Substitutions in a minibinder against photosystem reaction center subunit H

A polar protein surface is hard to bind, because each hydrogen bond made to it must replace one already made to water. The site on photosystem reaction center subunit H posed this problem, with acids, bases and exposed backbone lying among a few nonpolar side chains.

Target sequence: MASPIPQTQSTLEQRETYSLIGANKVNGTNIYNPKGDHLGEVDEVMIDKLSGKVAYAVATFGGFLGLGQSRYALPWSVLSYDTGKSGYVVNLDADTLKKAPRYENEAELSDREWGTRLHDYYGIPPYWL

Starting binder, 82 residues: SFSDAGLTEEQRAARKNFERLSRSVRRQAEYLIREARKGGPSEKDLEDLRESLAALEAAAAEVGEDIEYIYALVRELYALLQ

Folding the sequences together gives this model.
Amino acid sequence: MASPIPQTQSTLEQRETYSLIGANKVNGTNIYNPKGDHLGEVDEVMIDKLSGKVAYAVATFGGFLGLGQSRYALPWSVLSYDTGKSGYVVNLDADTLKKAPRYENEAELSDREWGTRLHDYYGIPPYWL
Amino acid sequence: SFSDAGLTEEQRAARKNFERLSRSVRRQAEYLIREARKGGPSEKDLEDLRESLAALEAAAAEVGEDIEYIYALVRELYALLQ
């Protein structure tokens, strides 16, 4: 008898298509570098309530030197999805992340001055433009 | 059960961390199972999985959850690598 593998109670949390993922499943999506090293995971995504765009991926990085449990906001376009890995690829290193604008509370993610500095840092046009 | 009622902020954070790591390890294992069927994952991939599994084990212990589902996937992976 094969060991039972429990199904979750919510079918939405398990549901995913080739090109779409349910918002509840995005937590725990793996992040790799281009060489295939596992860097960390998406912690959550911040969605602009008005446009429906994903403003930021919030990630935790393990495996980078000295980063610990810190959370990093990444503009969405920094991430490239790899369907074979069911995860994202980023071309970032620890020094780049250590110098990035940081936030203390989630309200700061809506601050346009902070958001402008973050997008300027990564060289990405702000999601709101 | 008494889900999140009465939990401290630290206990809630621990549960979220466990859930994140559980999904991460499950997805890594499923990916490596697919790679094993196509000629095998690299040794580095297996090392990364072992490190992620160790982190999940610590998180599971902290919140009092078992991860038998995860162990079943890892056993399937290693059976394919024989």

All structures and binding changes described here were computed, not measured. The starting binder laid its first helix across the site, with support from its second. Each candidate was made from the current lead, the best design up to that point, and compared with it.

1. R23N+R27N replaced two arginines on the binder's first helix. R23 had hydrogen-bonded to target N24 and N27, and R27 to target K25, G28 and T29, mostly through their backbone. Predicted binding went down sharply, and the pair was dropped. No reliable pose emerged. Asparagine may have lacked the reach at one or both positions, but the two effects could not be separated.

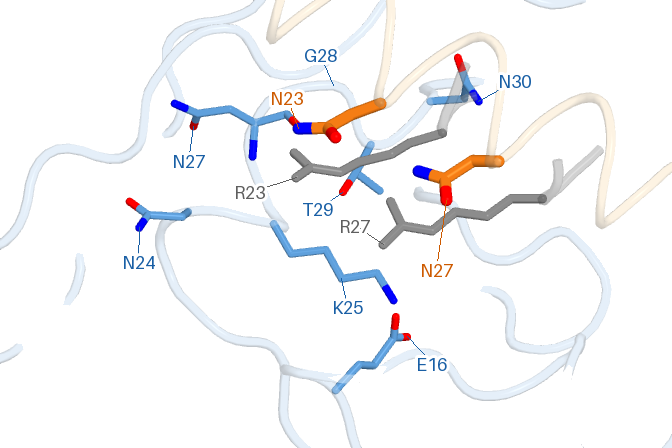
R23N+R27N near target N24, K25, N27, G28 and T29, with old side chains in gray, new ones in orange and target residues in blue. These views use one predicted model apiece and draw its polar contacts as dashes; a bond that most other predictions lack is treated as absent in the text.

2. Y31D put an acid in place of a first-helix tyrosine that rested against target G84 and K85 and hydrogen-bonded to the latter. When binding was computed, the result was a large loss relative to the current lead. The variant could not be placed with confidence. A small carboxylate probably could not replace the ring's packing surface, even beside a lysine.

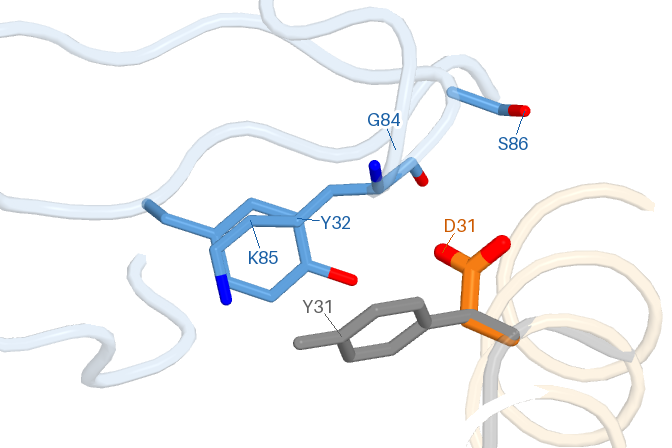
Y31D laid onto the earlier design's pose, near target Y32, G84, K85 and S86.

3. R23H+S24H altered binder R23, which bonded to target N24 and N27, and its neighbour S24, which bonded to target N30 and touched target E41. Engineered into the current lead, the pair loosened predicted binding and was set aside. The new contacts were uncertain, though a ring may have been too bulky for the serine's place.

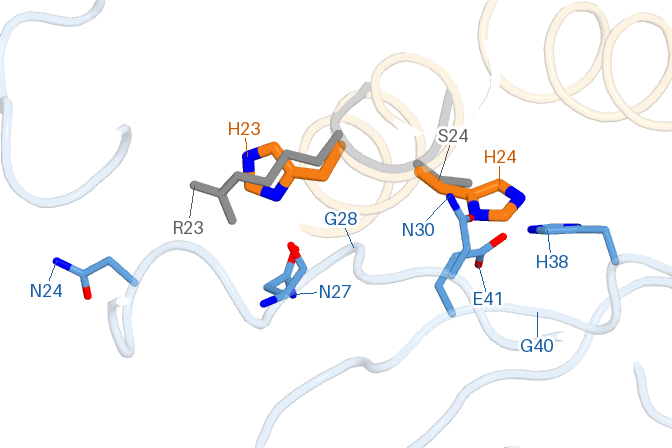
R23H+S24H laid onto the earlier design's pose, near target N24, N27, N30 and E41.

4. S24R+Y78F changed the same serine, beside target N30 and E41, and a third-helix tyrosine with no persistent target contact. Modelled binding went down, leaving the lead unchanged. No dependable pose was found. Arginine might have paired with target E41, but, like histidine, it may have needed more room than binder position 24 offered. An effect of Y78F could not be excluded.

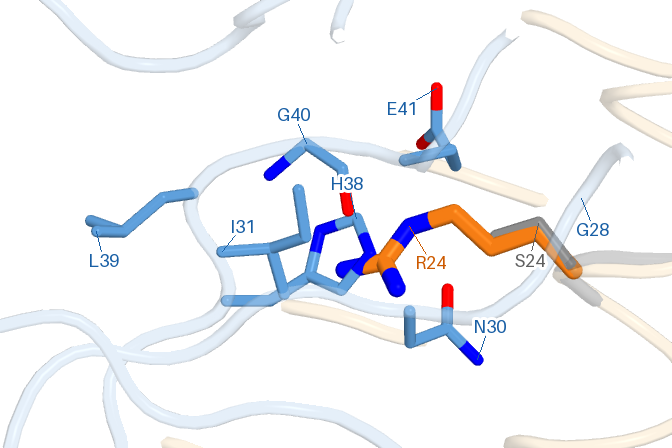
S24R laid onto the earlier design's pose, near target G28, N30, H38 and E41.

5. R27N+R34S shortened two first-helix arginines, R27 bonded to target K25, G28 and T29, and R34 to the backbone of target G84. The computed result was a large loss of binding against the current lead, with no settled pose. Long, flexible hydrogen-bond donors suit exposed backbone carbonyls, and losing one or both plausibly accounted for the decline.

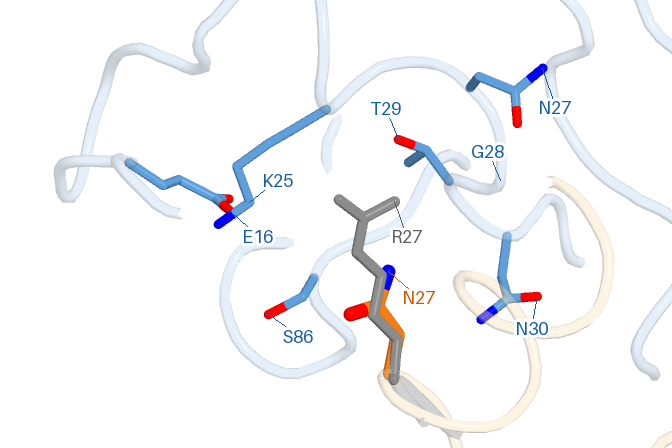
R27N laid onto the earlier design's pose, near target E16, K25, G28 and T29.

6. Y31W enlarged the binder ring that lay against target G84 and K85. Built into the current lead, this substitution greatly loosened predicted binding, and its contacts could not be assigned. Aromatic character alone thus seemed insufficient. Together with Y31D, the result suggested a need for tyrosine's particular shape or its hydroxyl.

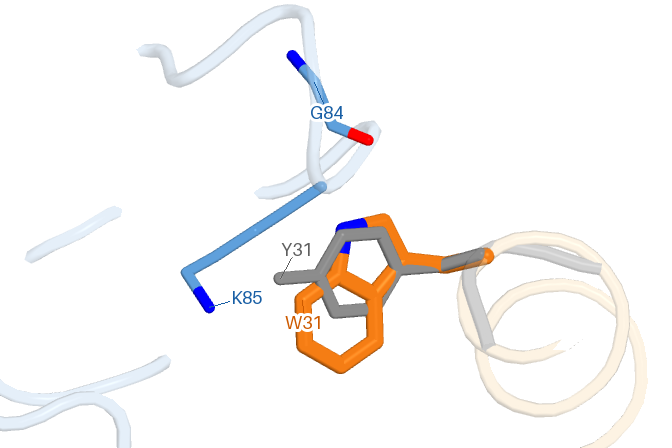
Y31W laid onto the earlier design's pose, beside target G84 and K85.

7. R23L+Y31E replaced the binder arginine bonded to target N24 and N27 and the tyrosine lying on target G84 and K85. Predicted binding fell steeply, and neither change was kept. The pose was unresolved. The outcome echoed Y31D, as expected if an acid was a poor substitute for the ring, although the leucine may also have contributed.

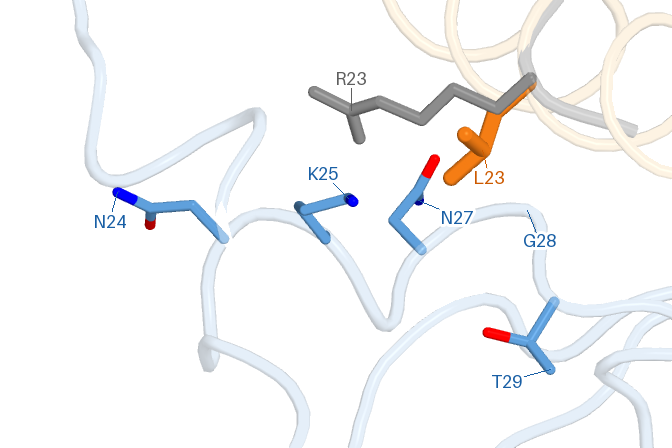
R23L laid onto the earlier design's pose, near target N24, K25, N27 and G28.

8. L21V+D48N changed a first-helix leucine that only grazed target E41 and a second-helix aspartate that touched target H38, bonded to its backbone and sat near target D37. Computed binding showed a large loss relative to the current lead. Removing a like-charge pairing might have been expected to help, and without a trustworthy pose the contacts did not explain the result.

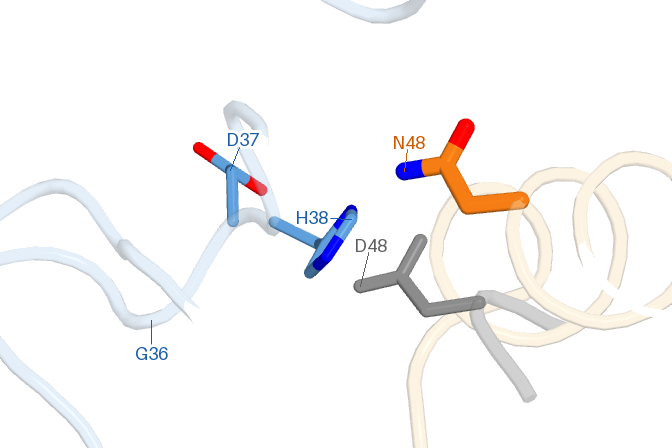
D48N beside target G36, D37 and H38.

9. R20K+S24H altered first-helix R20, which formed salt bridges with target E41 and D43 and touched target N27 and T60, along with the serine bonded to target N30. In the current lead, the pair greatly weakened predicted binding and was rejected. No clear pose resulted. Lysine keeps the charge but lacks arginine's broad bonding group, and histidine may again have crowded position 24.

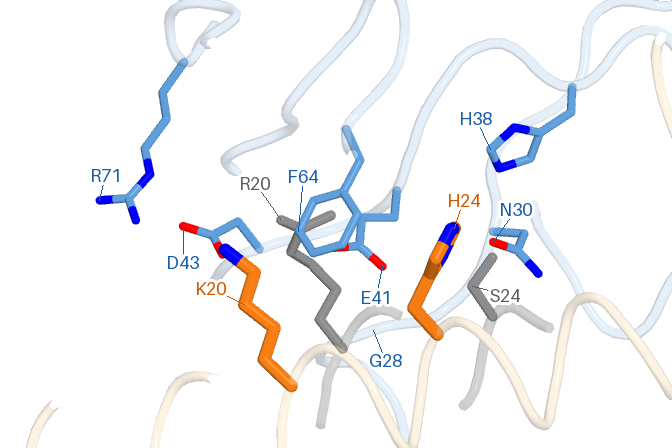
R20K+S24H near target N30, H38, E41 and D43.

10. R26E+Q28M changed first-helix R26, which had no lasting target contact, and Q28, which touched and hydrogen-bonded to target H38. Predicted binding went up, and this candidate became the current lead. Binder M28 lay against target H38 without the hydrogen bond, while E26 still had no steady partner. Elsewhere, binder K16 gained a salt bridge to target D43, and binder R23 met target G28 but also neared the like charge of target R15. Nonpolar packing at position 28 or the altered charge could have been responsible.

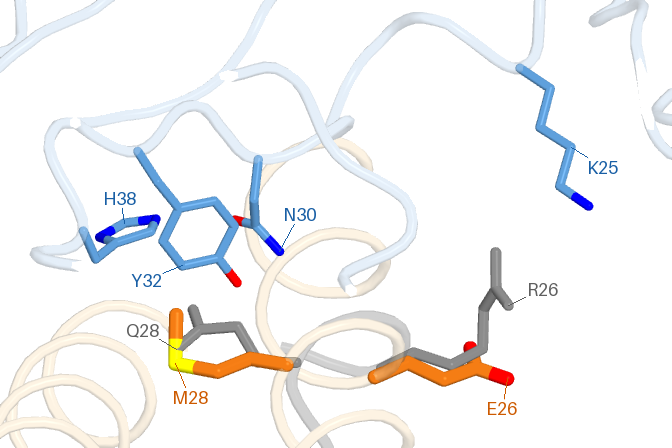
R26E+Q28M with target K25, N30, Y32 and H38.

11. R23Y+D48L replaced the binder arginine that bonded to the backbone of target N24 and N27, close to target R15, and the aspartate on target H38. The computed result was a gain in binding over the current lead, and both were carried forward. The pose shifted. Binder Y23 nestled among target L12, E16, I21, K25 and T29, bonding to E16, while binder L48 covered target H38 and F64. Binder S24 and V25 also reached target F64, and binder K16 lost its salt bridges. Burial of nonpolar surface probably outweighed the lost polar contacts.

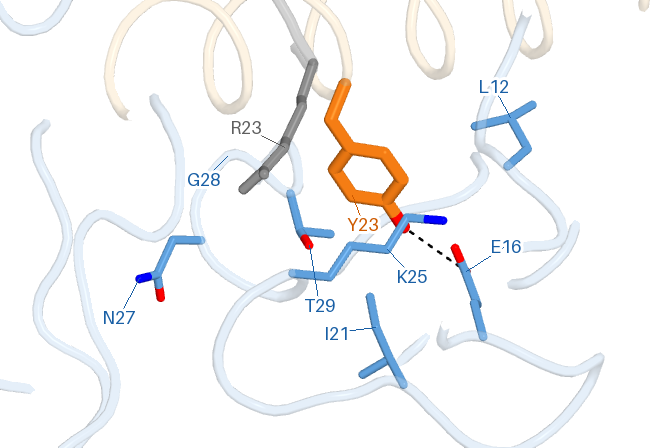
R23Y among target L12, E16, I21, K25 and T29.

12. E26M+S52F changed binder E26, now bonded to target S10 and touching target L12, and second-helix S52, which lay against target F64. Engineered into the current lead, the pair greatly loosened predicted binding and was discarded. The new contacts could not be established. Phenylalanine may have overfilled the space beside target F64, or the glutamate's hydrogen bond may have been missed.

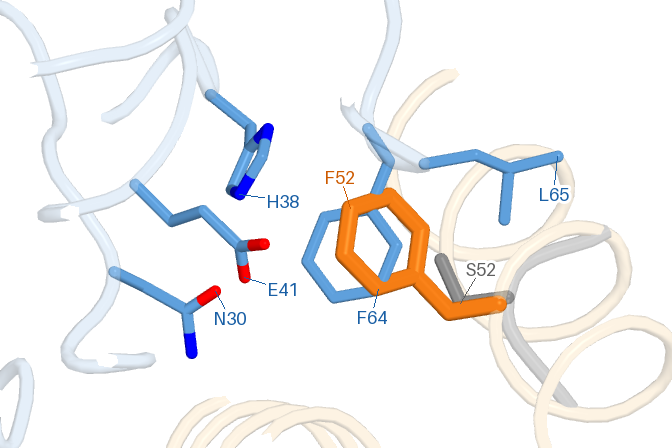
S52F laid onto the earlier design's pose, near target H38, F64 and L65.

13. R27N alone shortened a binder arginine that, in the shifted pose, lay along target L12 and S86 and formed a salt bridge with target E16. Predicted binding dropped sharply, so arginine stayed. No reliable pose remained. The position probably required length, positive charge or both, a reading consistent with candidates 1 and 5.

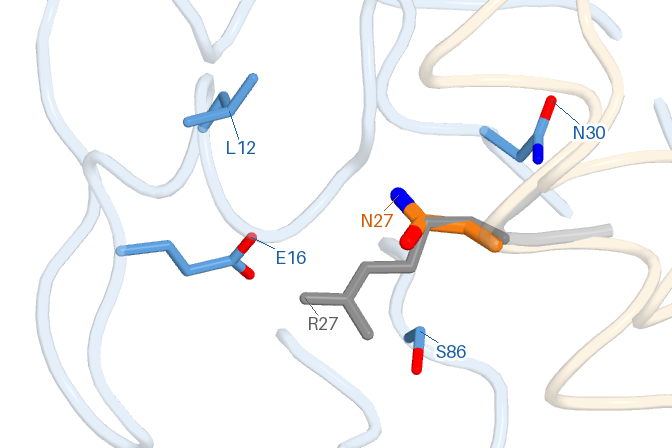
R27N near target L12, E16, N30 and S86.

14. E30T+Y31W replaced a first-helix glutamate bonded to target S86 and the tyrosine now resting on target Y32 and K85. When binding was modelled, the result was a large loss against the current lead, and the pose was uncertain. Tryptophan was the likelier cause, given its effect alone in candidate 6, but E30T was not tested separately.

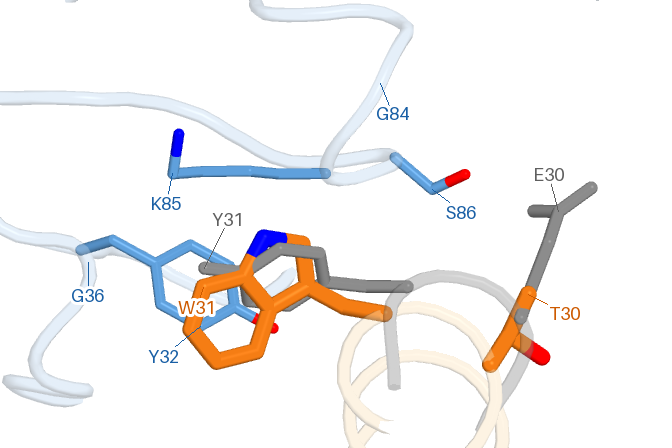
E30T+Y31W near target Y32, G84, K85 and S86.

15. Y23N+M28F exchanged the binder tyrosine lying among target L12, E16, I21, K25 and T29, and the methionine on target H38 and F64. Introduced into the current lead, the pair tightened predicted binding and was retained. Binder N23 bonded to the backbone of target K25 and N27, and binder F28 met target Y32 and F64. Binder E26 gained contact with target T11, while binder V25 and E30 lost target F64 and S86, respectively. Aromatic packing and backbone bonds may together have repaid the loss of the tyrosine. The acceptance of asparagine here also pointed to R27N as the main liability in candidate 1, although the background differed.

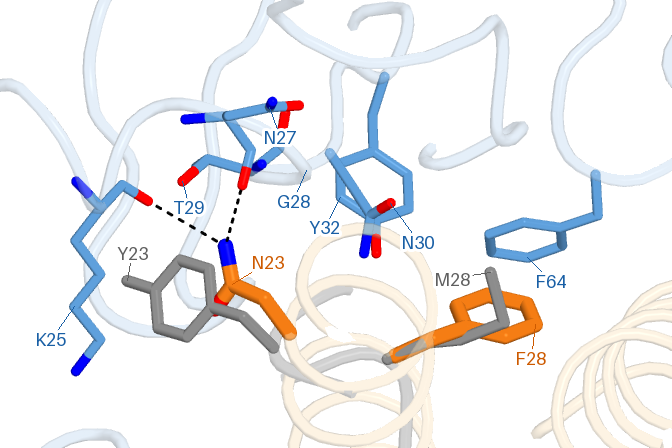
Y23N+M28F near target K25, N27, Y32 and F64.

16. E30I+Y31Q altered binder E30, now against target L12, and Y31, still against target Y32 and K85. Predicted binding went down steeply, and the lead stood. Both new side chains touched the same target residues as before, so the contacts alone did not explain the loss. Flexible glutamine may have packed less well than a rigid ring.

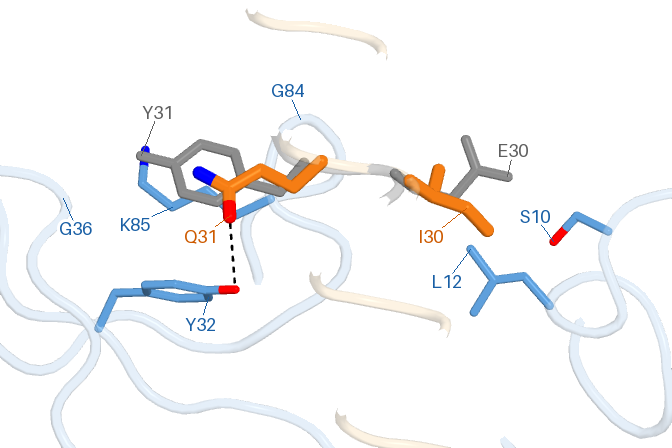
E30I+Y31Q near target L12, Y32, G84 and K85.

17. D45N converted a second-helix aspartate with no stable target contact into its amide. The computed result was a gain in binding over the current lead, and the substitution was kept. Binder N45 hydrogen-bonded to the backbone of target G36 and H38, while binder E26 and F28 gained packing against target S10 and H38, respectively. The likely reason was that an amide can donate hydrogen bonds to carbonyls, as a carboxylate cannot, and is not repelled by nearby target D37.

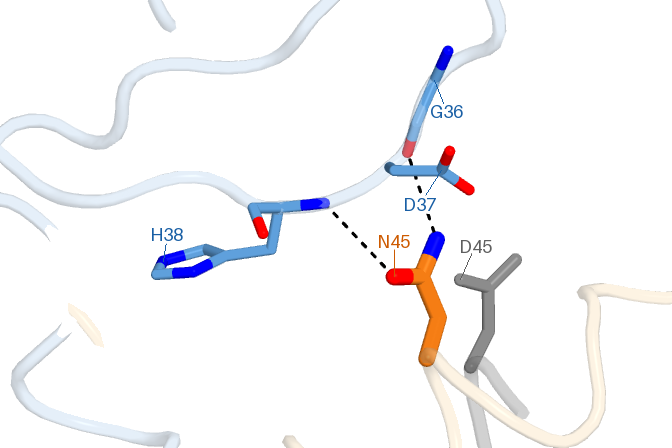
D45N beside target G36, D37 and H38.

Candidate 17 was the best design overall, with predicted binding far better than that of the start and a confidently modelled interface. It differed from the start by R23N+R26E+Q28F+D45N+D48L.

Final binder sequence: SFSDAGLTEEQRAARKNFERLSNSVERFAEYLIREARKGGPSEKNLELLRESLAALEAAAAEVGEDIEYIYALVRELYALLQ

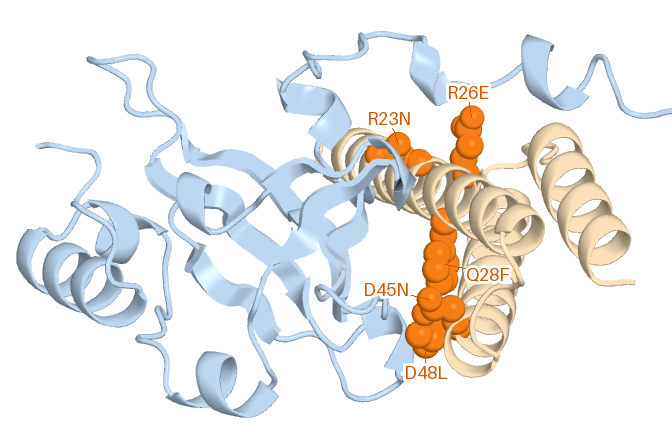
The whole final complex, with the target in pale blue, the binder in pale orange and side chains that differ from the start as orange spheres.

The predictions favored a first helix carrying arginine at 27, to pair with target E16, and tyrosine at 31, to lie on target Y32 and K85 and bond to the backbone of target G36. On the second helix they favored a neutral amide at 45, facing the target backbone around D37. Single substitutions supported all three preferences.

Paired substitutions gave less direct support for an aromatic ring at binder position 28 against target Y32 and H38, leucine at 48 against target F64, and glutamate at 26 beside target S10 and T11. Binder position 23 accepted different chemistries, ending with an asparagine bonded to target backbone. Binder R20 and R34 flanked these contacts, the first paired with target E41 and the second bonded to target G84 and S86.

The predictions argued most clearly against shortening binder R27 or replacing Y31, even with tryptophan. More tentatively, they favored keeping the flanking arginines and avoiding bulky side chains at binder positions 24 and 52, where serines sat close against the target.